Q: What is the target, and where does the binder sit on it?

Target sequence: MDDITIVEVNIYGRMLSIKSPESNAEYLKEVAEFVNESMNDIAEHYGPNYPRDTIAILACLNIADLLKREIANNKAGKDTLLALKESIASRSNELIRLIDETKETKESKEANKEN

Starting nanobody: QVQLVESGGGLVQAGGSLRLSCAVSGRTDSDDYLGWFRQAPGKEREFVATIRVGSGSTLYADSVKGRFTISRDTAKNMVFLQMNSLKIEDTALYYCAVLPPDIIADLNDYRSYVYWGQGTQVTVSS

Structure prediction before any mutation:
């Protein structure tokens, strides 16, 4: 979907017109509402008399903190999954070895019995 | 070139009504916004309301919601501001303005608007 549409949002009292691909329009509204909520939360903590630009900077810091934590969590999860994959592969190879050894012992035993 | 001429201002008692008109000459696009701003002496221009030409979508300042209504007549290339339940605080010089938006435009910031009329005075008395 490449068509461009206009999304109108209200972020902490700022009314913005944003040109966006139509396929991203609903997502953009969700992102704008998240920013709006973040700024309002800060206004509750520090008082509504804080300058708007200061509230915006603090919202950016909070959002950046959330982002960096999610990136770190995703890396840790990928590292854990890789370690688990390697463990499963190692255990699978050991089981194959044990099956092959049992098979050889059984075949040798049967060959000796006939002779 | 876009030119804007406001009319309909005057003296009205608190609680009364006025209707402002803005004649727009020149070409506007469906994505353009037609806005009303006001300026009291010693203050910056304050956003009142805006309407998108194509969609008719409207946005209002919190201070005027429920009392003011913006509308447009695309055939006559006019924008209107119906002002009801007027308060002394509504006293100001009212301007009509046009915003042809870029990728992002701040609709309630007067510095985003490119073409301006000369203004029409609204005075609300007690």
């Amino acid at each position: 979907m490449d068509d461009i549409t206009i999304v109108e949002v209200n972020i902490y009292g700022r009314m913005l017109s944003i040109k966006s691909p139509e396929s991203n329009a609903e997502y953009l509204k969700e992102v704008a509402e998240f920013v709006n909520e973040s700024m309002n939360d800060i206004a509750e903590h520090y008082g509504p008399n804080y300058p708007r630009d200061t509230i915006a900077i603090l919202a950016c810091l909070n959002i950046a903190d959330l982002l960096k934590r999610e990136i770190a969590n995703n890396k840790a999860g990928k590292d854990t999954l890789l370690a688990l994959k390697e463990s499963i592969a190692s255990r699978s190879n050991e089981l194959i070895r044990l099956i092959d050894e049992t098979k050889e012992t059984k075949e040798s035993k049967e060959a000796n019995k006939e002779n | 070139q876009v030119q804007l001429v406001e009319s309909g201002g005057g003296l009205v008692q608190a609680g009364g009504s006025l209707r402002l008109s803005c004649a727009v000459s020149g070409r506007t696009d469906s994505d353009d916004y037609l806005g009303w701003f006001r300026q009291a002496p010693g203050k910056e221009r304050e956003f009142v309301a805006t309407i998108r030409v194509g969609s008719g979508s409207t946005l209002y300042a919190d201070s005027v919601k429920g009392r003011f209504t913006i509308s447009r007549d695309t055939a006559k290339n006019m924008v209107f501001l119906q002002m009801n339940s007027l308060k002394i605080e509504d006293t100001a010089l009212y301007y009509c303005a046009v915003l042809p938006p870029d990728i992002i435009a701040d609709l309630n910031d007067y510095r985003s608007y490119v073409y301006w009329g000369q203004g029409t005075q609204v005075t609300v008395s007690s």

A: The target is the cell division protein ZapA from Brachyspira, possibly just one domain of it. The site comprises strand residues Ile6, Glu8, Ile11 and Arg14 through Lys19, plus Gly13 in a loop. The nanobody's CDR3 pairs backbone to backbone with target Met15, Ser17 and Lys19, while CDR1 and CDR2 reach Ile6 and Glu8. Numbering runs sequentially along each chain, without an antibody scheme.

All structures and binding effects here are inferred by computation, not observed.

Q: Each trial mutates the best nanobody so far, the parent. What happens with p.Ser57Arg and p.Ala105Pro?

A: The pair ranks lower, with no reliable pose. In the parent, Ser57 in CDR2 hydrogen-bonds to target Glu8, and Ala105 in CDR3 pairs with the backbone of target Ser17. Proline lacks an amide hydrogen and could interrupt that pairing, though the much longer arginine may also contribute.

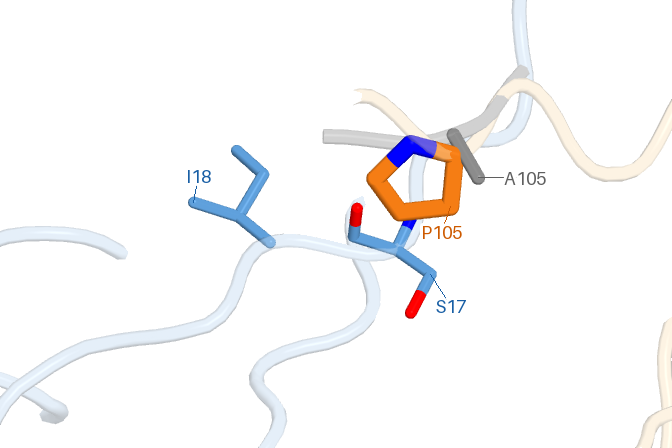
The nanobody's p.Ala105Pro, overlaid on the parent's pose near target Ser17 and Ile18, with the old side chain gray, the new one orange and target residues blue. Here and below, any dashes link polar atoms that lie close in one sampled model; the description keeps to bonds found in a majority of the models.

Q: What about p.Arg52Trp in CDR2?

A: It is predicted to destabilize the complex. Arg52 lies against target Ile6 and forms a salt bridge with Glu8. Tryptophan is bulky and uncharged, so losing that bridge may be why the variant finds no dependable placement.

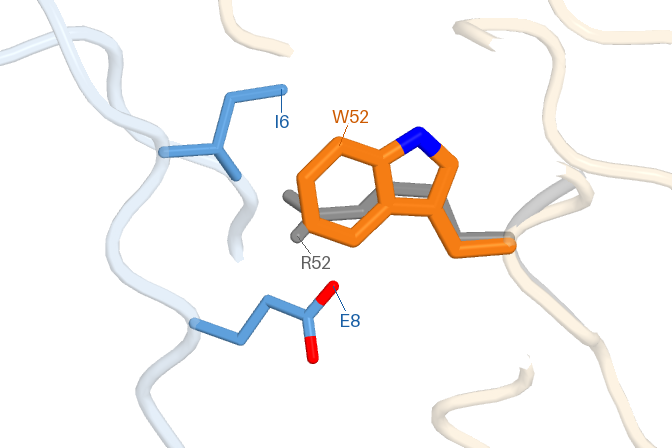
The p.Arg52Trp mutation on the parent's pose, with target Ile6 and Glu8.

Q: And p.Ile104Asn with p.Leu107Phe, both in CDR3?

A: Together they are expected to hurt, and the pose becomes uncertain. Ile104 rests on target Ile18, while Leu107 pairs with the Met15 backbone and touches Met15, Leu16 and Ser17. Asparagine may be too polar for the first spot, or phenylalanine too large for the second.

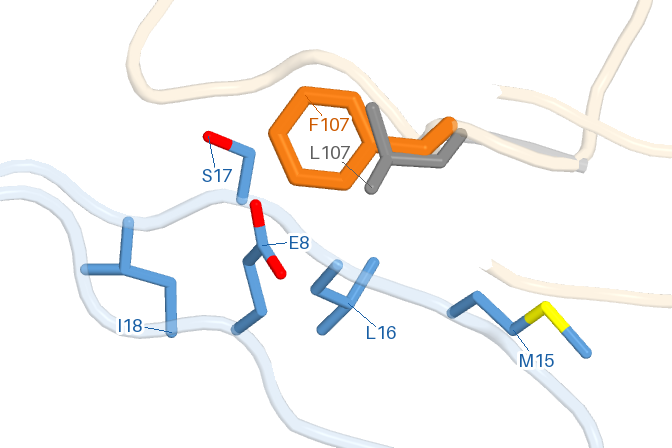
The p.Leu107Phe mutation on the parent's pose, with target Glu8 and Met15 through Ile18.

Q: How do p.Arg52Ala and p.Asp106Gln fare?

A: They are computed to be unfavorable, leaving no trustworthy pose. Both remove a charge that forms a salt bridge in the parent: Arg52 with target Glu8, and Asp106 in CDR3 with target Arg14. Their separate costs are unknown.

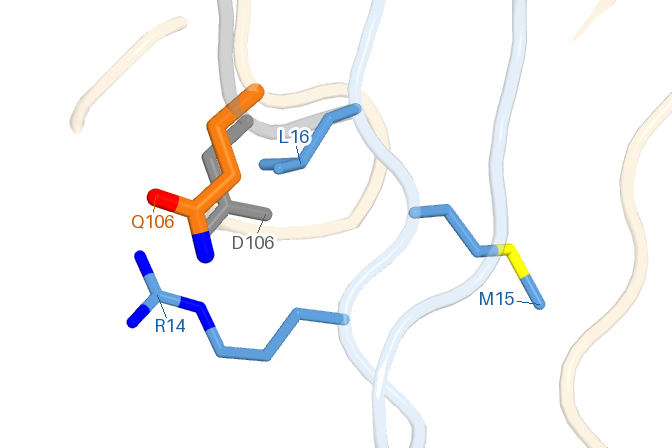
The p.Asp106Gln mutation on the parent's pose, with target Arg14, Met15 and Leu16.

Q: What comes of p.Asp31Phe with p.Asp106Trp?

A: This variant ranks lower and cannot be placed with confidence. Asp31 in CDR1 touches target Ile6, and Asp106 contacts Arg14 and Leu16. Two small acids become large aromatics at once, so neither can be singled out.

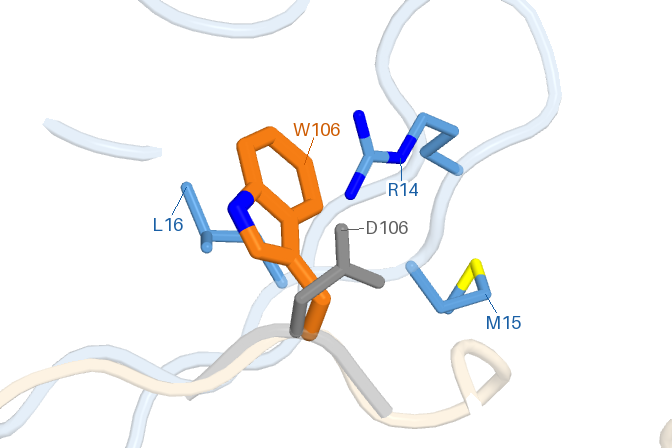
The p.Asp106Trp mutation beside target Arg14, Met15 and Leu16.

Q: And p.Asp31Glu with p.Tyr33Asn in CDR1?

A: The combination is predicted to destabilize the complex, and its pose is unresolved. Tyr33 both hydrogen-bonds to and lies against target Glu8 and Ser17, a reach that asparagine probably lacks. The longer acid next to target Ile6 could also matter.

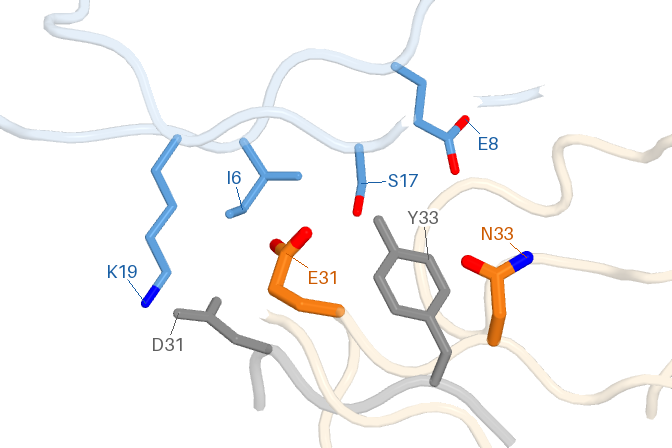
The p.Tyr33Asn and p.Asp31Glu mutations near target Ile6, Glu8, Ser17 and Lys19.

Q: What does p.Leu107Ile do alone?

A: It ranks about level, so the parent stays. Isoleucine keeps the backbone bond and packing with target Met15 but loses contact with Leu16 and Ser17. Meanwhile, the nanobody's Asp31 gains a salt bridge to target Lys19. A similarly sized hydrophobic side chain seems tolerable here.

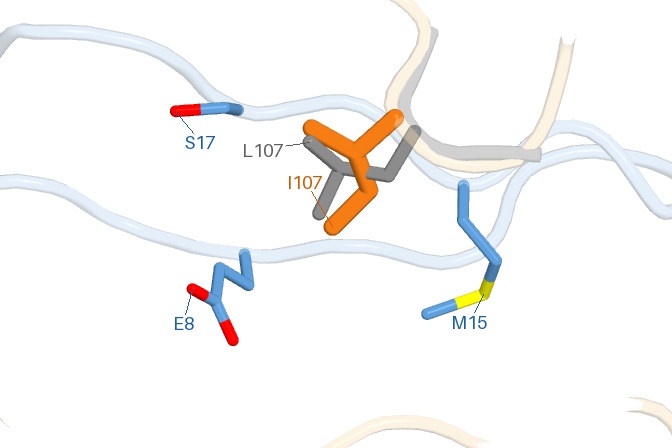
The p.Leu107Ile mutation, with the parent overlaid on the new pose, near target Glu8, Met15 and Ser17.

Q: How about p.Ile104Trp?

A: That is expected to hurt, and no convincing pose emerges. Isoleucine suits the hydrophobic target Ile18 beside it. Tryptophan is hydrophobic too, which suggests that size and shape also count at this position.

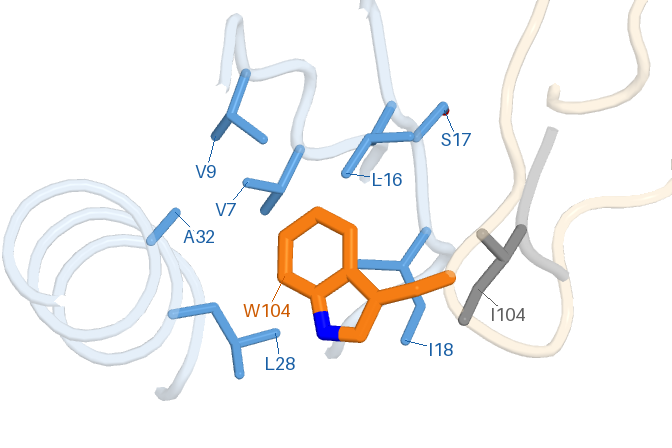
The p.Ile104Trp mutation among target residues including Val7, Val9, Leu16 and Ile18.

Q: What happens with p.Pro101Leu and p.Asp106Trp in CDR3?

A: They are computed to be favorable, and the variant becomes the parent. Pro101 only grazes target Lys19, whereas Leu101 nestles against Ile6, Ser17 and Lys19 and makes a backbone hydrogen bond to Lys19. Trp106 gives up the salt bridge with Arg14 but spreads over Ile11, Arg14, Met15 and Leu16.

Elsewhere, the nanobody's Asp31 gains packing and a salt bridge with Lys19, and Ile104 reaches Leu16. Broader nonpolar coverage plausibly outweighs the lost bridge. Since Trp106 also appears in a lower-ranked pair, its companion mutation matters, and the credit stays shared.

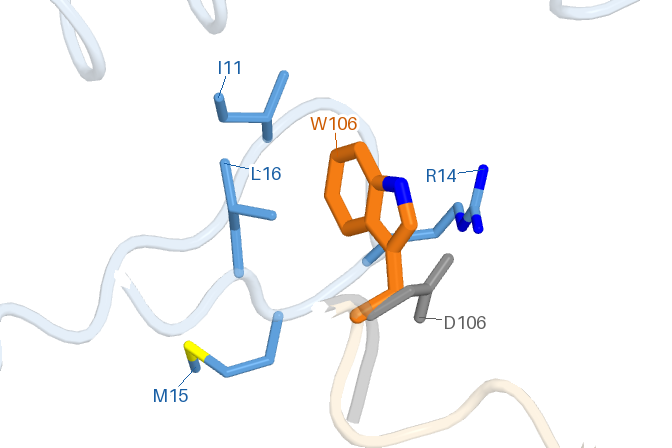
The p.Asp106Trp mutation, with the parent overlaid on the new pose, near target Ile11, Arg14, Met15 and Leu16.

Q: What about p.Asp102Tyr with p.Trp106Asp?

A: The pair ranks far lower and has no credible pose. Asp102 in CDR3 only brushes target Lys19, while Trp106 covers the patch from Ile11 to Leu16. Losing that cover may contribute, but tyrosine could also disturb the loop.

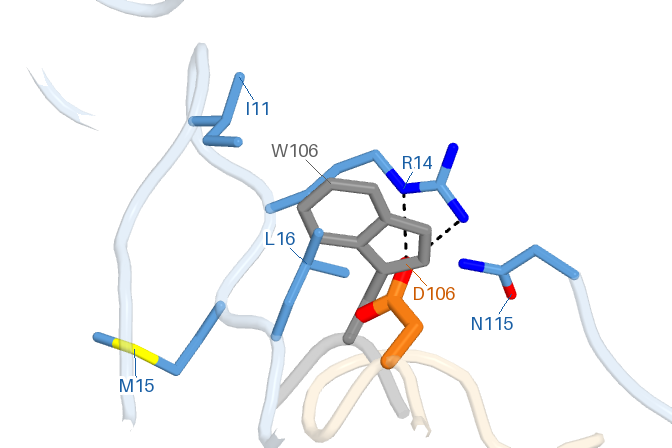
The p.Trp106Asp mutation near target Ile11, Arg14, Met15 and Leu16.

Q: And p.Thr28Ile with p.Ile103Glu?

A: These are predicted to stabilize the complex, and both are carried forward. Position 28 in CDR1 has no lasting target contact before or after, and position 103 in CDR3 keeps its backbone bond to target Lys19. The contacts do not explain the gain.

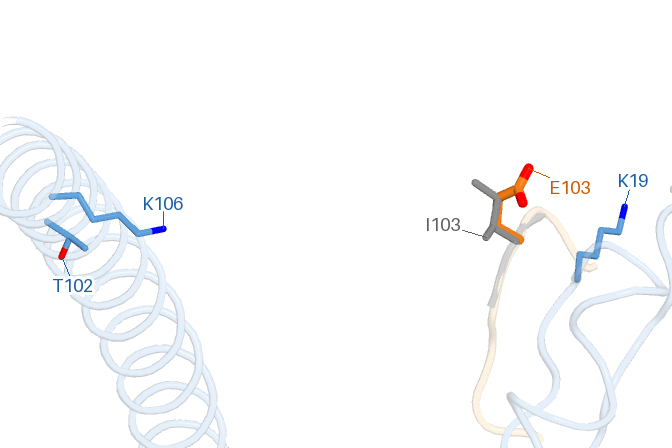
The p.Ile103Glu mutation with target Lys19, Thr102 and Lys106.

Q: What does p.Asn108Gln in CDR3 do?

A: It is expected to help and joins the parent. Asn108 hydrogen-bonds to the backbone of target Gly13 and Met15. Gln108 keeps only the Met15 bond but lies against Arg14 and Met15, while the nanobody's Leu107 loses a contact with target Glu8. The extra methylene may let the amide keep a hydrogen bond while fitting the surface better.

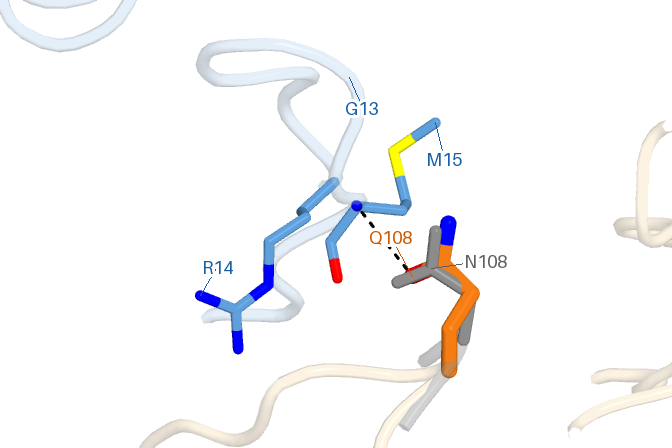
The p.Asn108Gln mutation beside target Gly13, Arg14 and Met15.

Q: How do p.Arg52Ile and p.Asp109Asn compare?

A: They rank below the parent. Ile52 still touches target Ile6 but cannot form a salt bridge with Glu8, and position 109 in CDR3 loses its faint contact with Arg14. Gln108 gains a hydrogen bond to target Gly13, but Tyr33, Ile104 and Trp106 lose packing on Glu8, Leu16 and Met15, respectively. Every variant lacking Arg52 ranks lower, which points toward its charge without excluding a cost from Asn109.

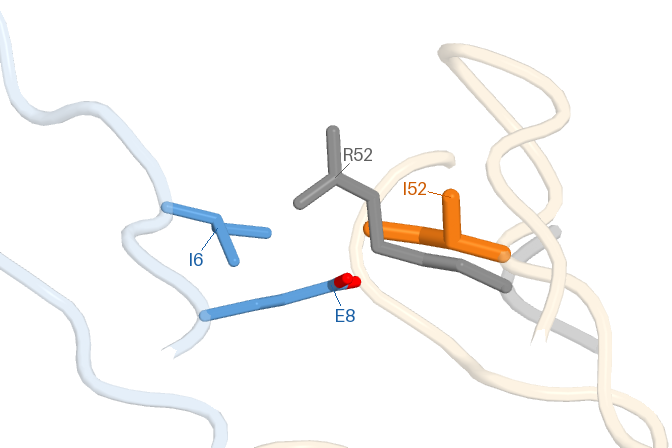
The p.Arg52Ile mutation beside target Ile6 and Glu8.

Q: What about p.Ser57Tyr with p.Trp106Asp?

A: The result is computed to be unfavorable. Tyr57 leans on target Glu8 in place of serine's hydrogen bond. Asp106 restores the Arg14 salt bridge and still touches Leu16, but leaves Met15. The nanobody's Tyr33, Ile104 and Gln108 also lose packing. The regained bridge apparently cannot offset these combined losses.

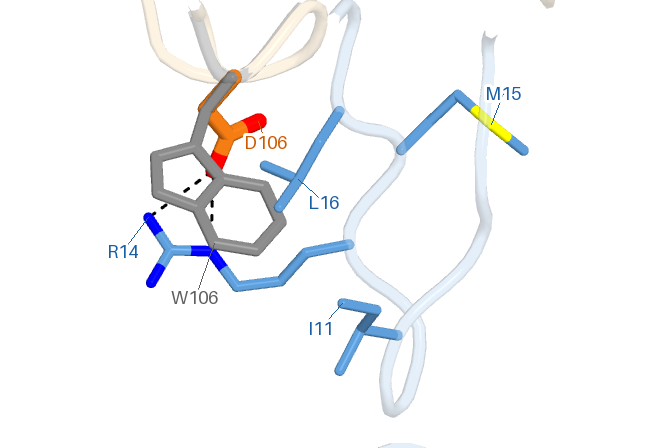
The p.Trp106Asp mutation with target Ile11, Arg14, Met15 and Leu16.

Q: And p.Ala105Val?

A: It is predicted to destabilize the complex greatly. The backbone bond to target Ser17 persists, so the contacts give no explanation. Valine's branched side chain might crowd the paired strands or strain the loop.

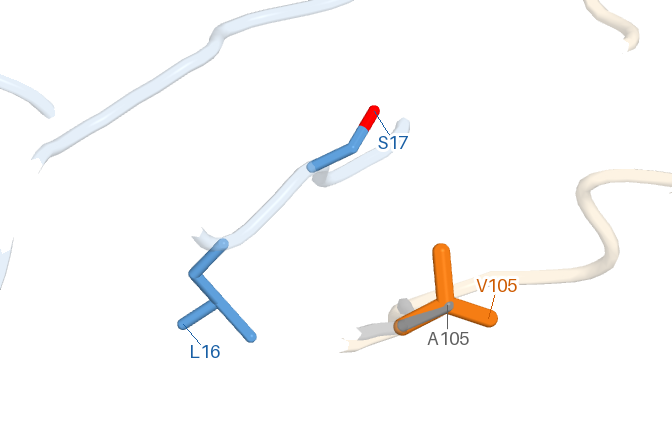
The p.Ala105Val mutation beside target Leu16 and Ser17.

Q: What happens with p.Asp31Glu and p.Asp109Pro?

A: They are expected to hurt badly, and no reliable pose remains. Asp31 lies against target Ile6 and Lys19 and forms a salt bridge with the latter, while Asp109 just skims Arg14. Glutamate keeps the charge but alters its reach, and proline restricts the backbone. Either could be responsible.

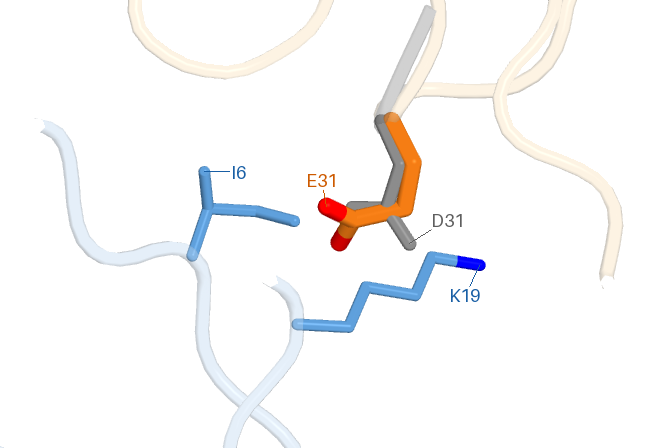
The p.Asp31Glu mutation on the parent's pose, with target Ile6 and Lys19.

Q: Which design ranks highest overall?

A: The one carrying p.Thr28Ile, p.Pro101Leu, p.Ile103Glu, p.Asp106Trp and p.Asn108Gln. It ranks far above the start, with a confidently predicted interface.

Its sequence: QVQLVESGGGLVQAGGSLRLSCAVSGRIDSDDYLGWFRQAPGKEREFVATIRVGSGSTLYADSVKGRFTISRDTAKNMVFLQMNSLKIEDTALYYCAVLPLDEIAWLQDYRSYVYWGQGTQVTVSS

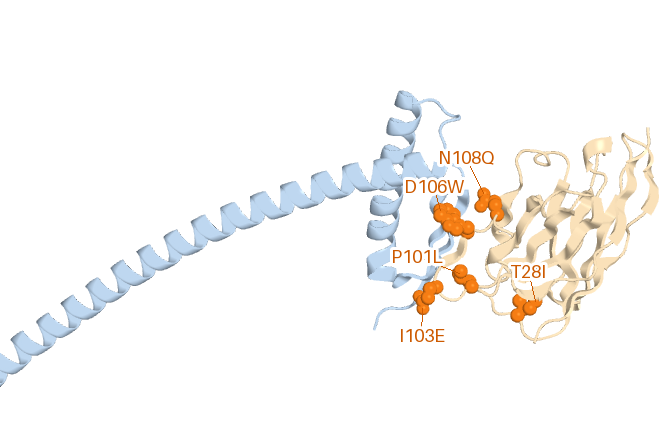
The whole final complex, with the target pale blue, the nanobody pale orange and the side chains that differ from the start as orange spheres.

Q: What does this target want from a binder?

A: The predictions favor a CDR3 whose positions 103, 105 and 107 pair with the backbone of target Lys19, Ser17 and Met15. Position 105 does best with small alanine, 104 with isoleucine against Leu16 and Ile18, and 107 with leucine or isoleucine. Leu101 and Trp106, favored as a pair, extend the nonpolar coverage, and Gln108 supplies an amide for the Met15 backbone.

Outside CDR3, the favored design surrounds target Glu8 with positively charged Arg52 and the hydroxyls of Tyr33 and Ser57. It also sets acidic Asp31 against Lys19 and Leu59 against Met15.

The clearest things to avoid are valine at 105, tryptophan at 104 and replacing Arg52. Changes at 31, 33, 57, 102 and 109 rank lower too, but appear only in pairs, so the predictions against them are less certain.